# Designing a minibinder against a Mur ligase C-terminal domain-containing protein

The target was a Mur ligase C-terminal domain-containing protein from Verrucomicrobiota.

Target sequence: MAECRPAPMRMQVWTAKGVRVLDDAYNANADSMVAALETLKEFPCAGRRVAVLGDMAELGPHSAEAHAEVGRRAAELRVDHLFAVGKMAGVMGAAARAAGLMIVIELGEVETAANALKRFVGPGDVVLIKASRASRLERVSEVLRDENSKK

Starting binder sequence: EEEEEEELLDKLEKLFYLIRQIYNNRKITPDMRRRLRRILRSLPGADPEAYEEDGRAYLRFYGEDMNITFQLRARYDAEEIREILREARQ

All structures and outcomes here were computed, and none was measured experimentally.

## Round 1: R56G

Under R56G, predicted binding was far worse, so the starting design remained the current lead. From the binder's second strand, R56 had hydrogen-bonded to the backbone of target A98, whereas the glycine variant could not be placed reliably. Glycine removed that donor and may also have loosened the strand.

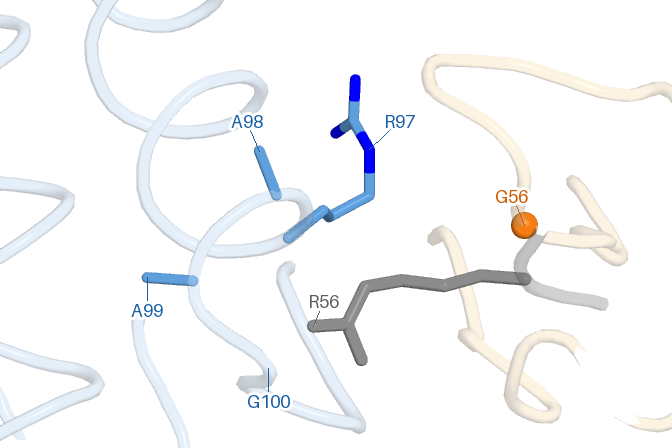
R56G beside target R97, A98, A99 and G100, with the old side chain gray, the new residue orange and the target blue. Only one of the repeated predictions is pictured each time, with dashes for its possible hydrogen bonds; the discussion ignores those that don't recur across predictions.

## Round 2: L9V/R20I

The predicted interface for L9V/R20I was worse than the current lead's, and the pair was dropped. In the binder's first helix, L9 had rested against target A116 and R119; in a shifted pose, valine met target F83, I105 and F120 instead. Isoleucine lost R20's salt bridge to target D80 and its contact with M102, while binder E6 and D10 lost their bridges to target R119. Lost charge pairing may have contributed, although D10 found target R48.

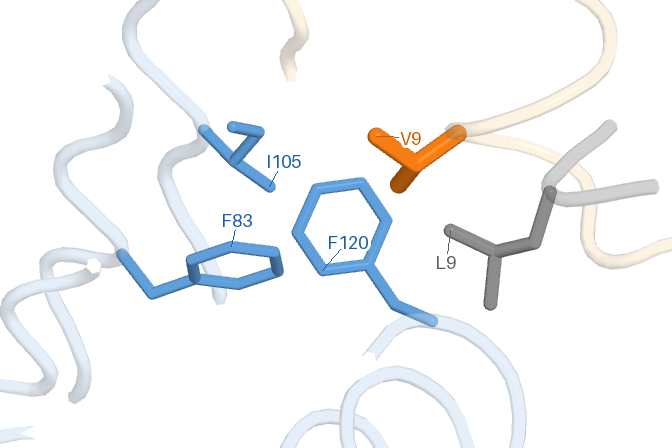
L9V with target F83, I105 and F120, the old binder superposed on the new pose.

## Round 3: R20E/A46L/Q71N

The R20E/A46L/Q71N variant was predicted to bind better and became the current lead. Reversing the charge at binder position 20 exchanged the bridge to target D80 for one to R48, added a hydrogen bond to target H81 and preserved contact with M102. On the binder's third strand, N71 kept the main-chain pairing with target M102 and gained a hydrogen bond to the G100 backbone. Binder loop position 46 had no stable partner before or after. The new polar contacts plausibly helped, but no replacement was tested alone.

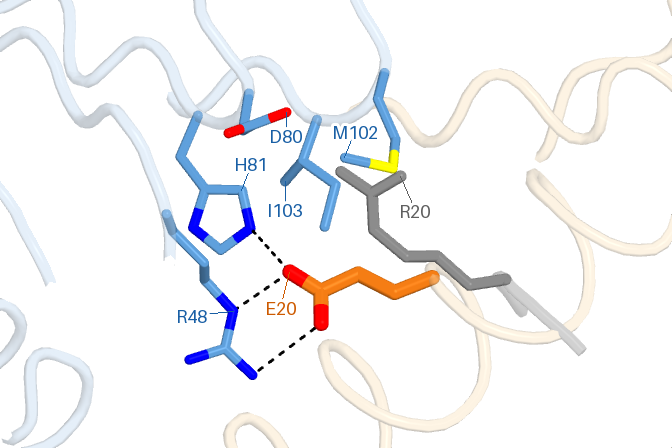
R20E among target R48, D80, H81, M102 and I103.

## Round 4: Y58S/D65A

Bearing Y58S/D65A, the binder was expected to bind less strongly, and neither replacement was kept. On its second strand, Y58 had hydrogen-bonded to the backbone of target R97, presumably beyond a serine's reach. Binder loop residue D65 only grazed target E106, L107 and G108 in this lead, and alanine did much the same, also brushing T112. The clearer loss was at position 58, though either change could have mattered.

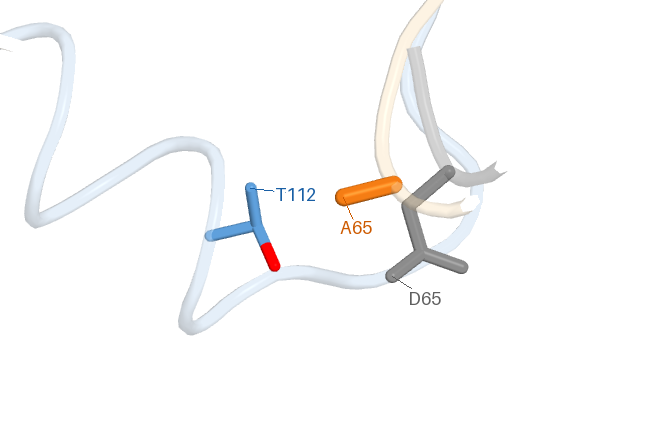
D65A beside target T112.

## Round 5: L9F/D10F/E20I

Modelling suggested that L9F/D10F/E20I cost the binder affinity, so the current lead stood. Along the first helix, F9 spread across target N115, A116, R119 and F120, but F10 gave up the salt bridge to R119. Binder I20 touched target I103 in place of the glutamate's bonds to R48 and H81. Extra hydrophobic surface apparently did not repay the lost polar interactions.

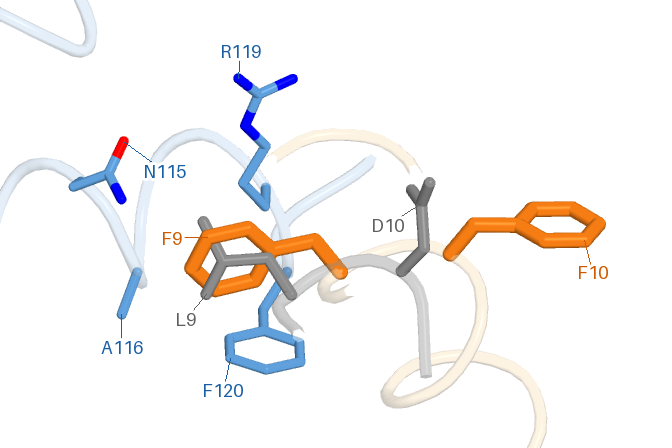
L9F and D10F with target N115, A116, R119 and F120.

## Round 6: F16I/K27E

Predicted affinity for F16I/K27E went up, and both replacements were carried forward. In the first helix, F16 had contacted target H81, I103, I105 and F120; isoleucine retained only I103 and F120. Binder loop position 27 made no lasting contact with either charge. A smaller hydrophobe may have fitted more comfortably, but the contacts alone did not explain the gain.

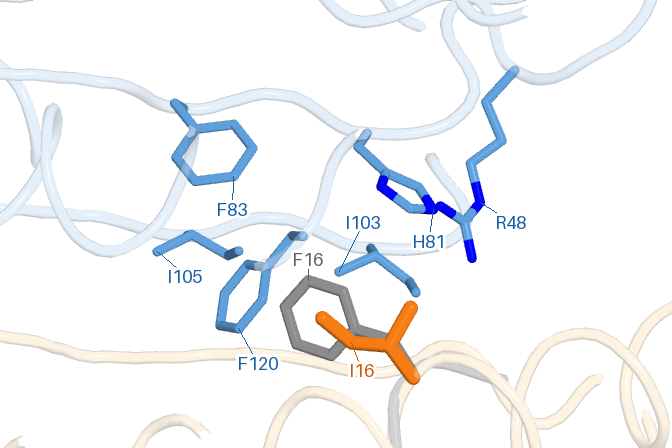
F16I among target R48, H81, F83, I103, I105 and F120.

## Round 7: D10E/R60V

With D10E/R60V, modelled binding was worse, and the variant was set aside. Binder E10 still touched target R119 but no longer formed the salt bridge, despite keeping its charge. On the second strand, valine lost R60's bridge to target E106. It also removed a positive charge near target R97, but any relief of repulsion seemed insufficient to compensate.

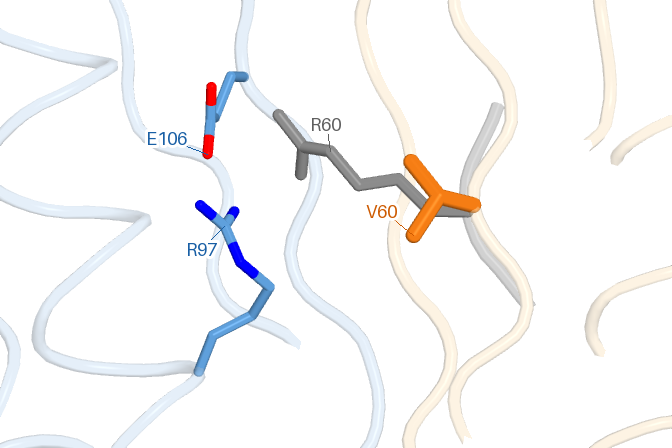
R60V with target R97 and E106.

## Round 8: E2R

The computed interface for E2R was about as good as that of the current lead, which was retained. Near the binder's N-terminus, E2 had no regular partner, and arginine merely skimmed target N115. The position was probably too peripheral for its charge to matter.

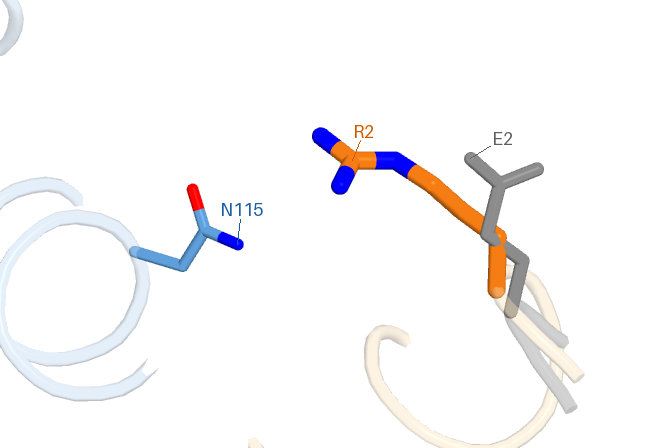
E2R near target N115.

## Round 9: E5D/L9S/E13Q

The E5D/L9S/E13Q variant was predicted to bind about equally well and was not adopted. In the first helix, D5 lost the glutamate's hydrogen bond to target N115. Binder S9 and Q13 stayed on the patch their predecessors had covered, adding hydrogen bonds to the backbones of target R119 and F120, respectively. Binder L8 picked up target N115 and A116, while E20 traded target R48 and H81 for I103. Gains and losses may have cancelled.

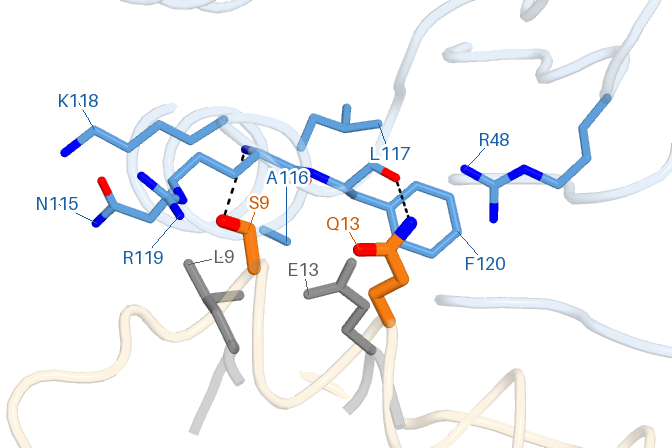
L9S and E13Q with target R48, N115, A116, L117, K118, R119 and F120, the old binder superposed on the new pose.

## Round 10: M66L

Carrying M66L, the binder was predicted to bind less strongly, so methionine stayed. At this third-strand position, both side chains lay against target L107, leaving no change of partner to explain the result. Perhaps the flexible, unbranched methionine followed that surface better than leucine could.

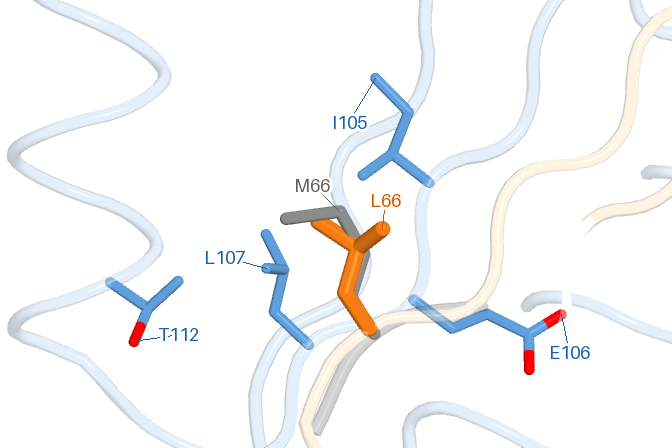
M66L with target I105, E106, L107 and T112.

## Round 11: Y51N/N71I

Modelling indicated a large loss of affinity upon Y51N/N71I, and the pair was discarded. On the binder's first strand, asparagine lost Y51's faint contact with target R97. Binder I71 kept the main-chain pairing with target M102 and also touched R97, G100 and L101, but its side chain could not hydrogen-bond to G100. Binder L9 and I16 also lost target F120 and I103, respectively, suggesting that the disturbance reached the helix.

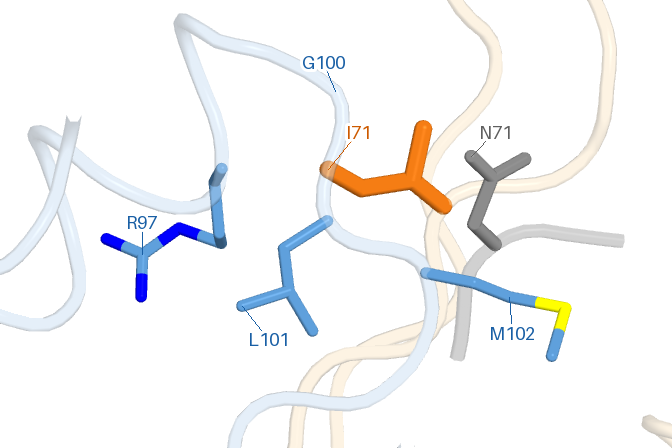
N71I with target R97, G100, L101 and M102.

## Round 12: E5K/E20W/Y23H

Predicted affinity for E5K/E20W/Y23H fell sharply, leaving the current lead in place. In the first helix, K5 lost the hydrogen bond to target N115. Binder W20 lay against target R48, H81 and M102 without the glutamate's salt bridge or hydrogen bond, while H23 preserved the tyrosine's contact with M102. Binder L9 and I16 again parted from target F120 and I103, possibly because the bulky indole altered how the helix sat.

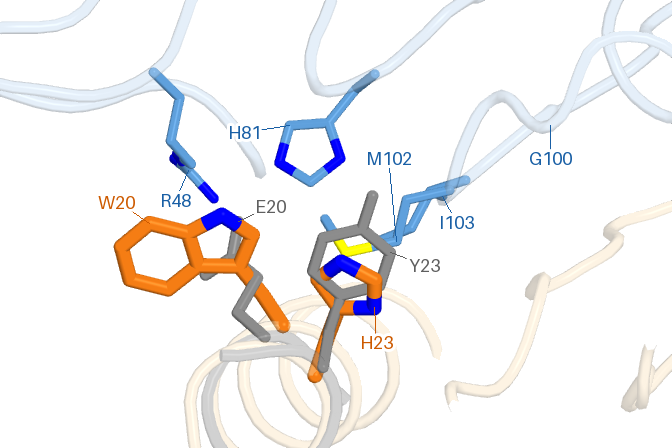
E20W and Y23H with target R48, H81, G100, M102 and I103.

## Round 13: P44L

Under P44L, predicted binding was better, and this variant became the current lead. Neither proline nor leucine at this binder loop position engaged the target consistently, but binder D65 gained contacts with target G108 and T112. The benefit was presumably indirect, perhaps a small adjustment of the fold once proline's backbone restraint was lifted.

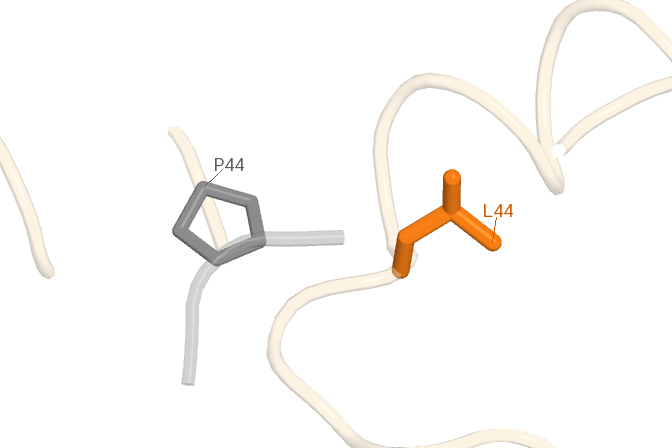
P44L, the old binder superposed on the new pose, with no target residue near enough to draw.

## Round 14: R75E

The modelled interface for R75E roughly matched the current lead's, and arginine was kept. Neither residue at this binder loop position held a contact with the target, which probably explains why the charge reversal mattered so little.

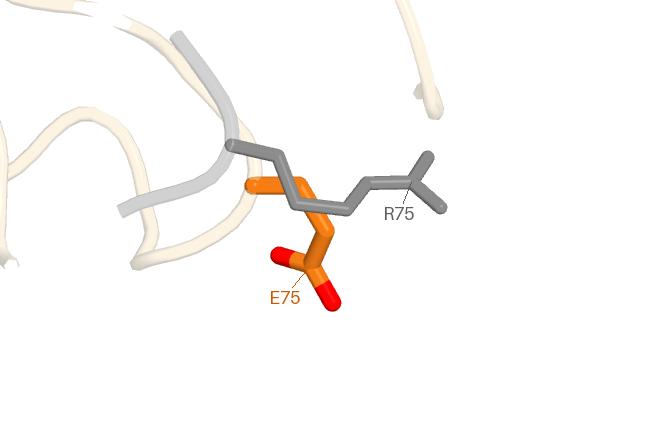
R75E, with no target residue near enough to draw.

## Round 15: E13R/D65G

The E13R/D65G variant was predicted to bind far worse and was rejected. In the helix, R13 remained against target F120 and hydrogen-bonded to the backbone of target R119. In this lead, binder D65 had hydrogen-bonded to target T112 and the backbones of G108 and E109, whereas glycine made only glancing contacts. Binder R56 also lost target G100, and Y58 its bond to target R97. Removing a loop anchor was a plausible cause, though placing arginine near target R119 may also have hurt.

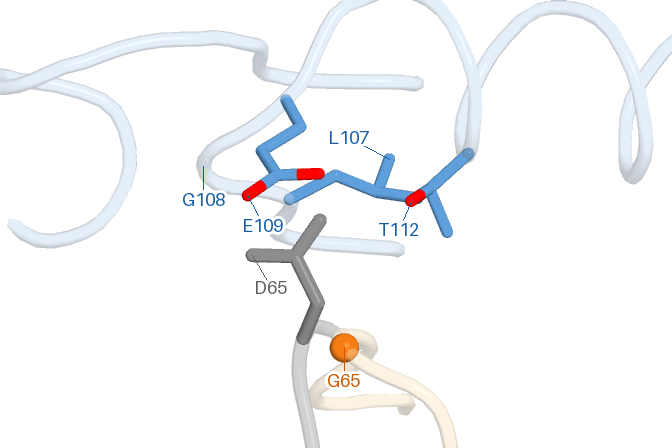
D65G with target L107, G108, E109 and T112.

## The final design

The best design came from round 13 and carried F16I/R20E/K27E/P44L/A46L/Q71N. It was predicted to bind far better than the starting design, with a confidently modelled interface.

Final binder sequence: EEEEEEELLDKLEKLIYLIEQIYNNREITPDMRRRLRRILRSLLGLDPEAYEEDGRAYLRFYGEDMNITFNLRARYDAEEIREILREARQ

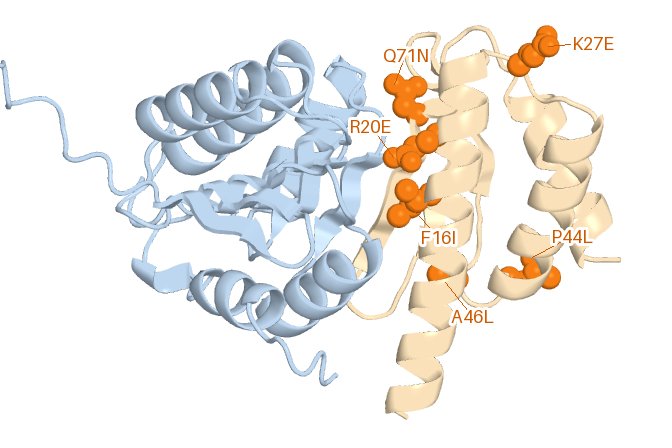
The final complex, with the target pale blue, the binder pale orange and side chains that differ from the start as orange spheres.

## What the predictions favored

The predictions favored a binder whose third strand paired with the target backbone, through binder N67, T69 and N71 opposite target E106, V104 and M102. Hydrophobic binder residues M66, I68 and F70 covered target L107, I105 and I103, while helical L9, L12 and I16 gathered around target F120. Methionine was preferred to leucine at binder position 66, and isoleucine at 16 belonged to an improved pair.

Around that core, the favored binder side chains were polar: D10 for target R119, E20 for target R48 and H81, and R60 for target E106, with R56, Y58, D65 and N71 hydrogen-bonding to the target backbone. Of these, only R56 was tested alone, and E20's bonds were lost in one variant without a net penalty.

The predictions argued against replacing these polar residues with hydrophobes or trimming them to very small residues, especially glycine. Charge reversals at binder positions 2 and 75 changed little, whereas P44L showed that a replacement outside the interface could still improve predicted binding.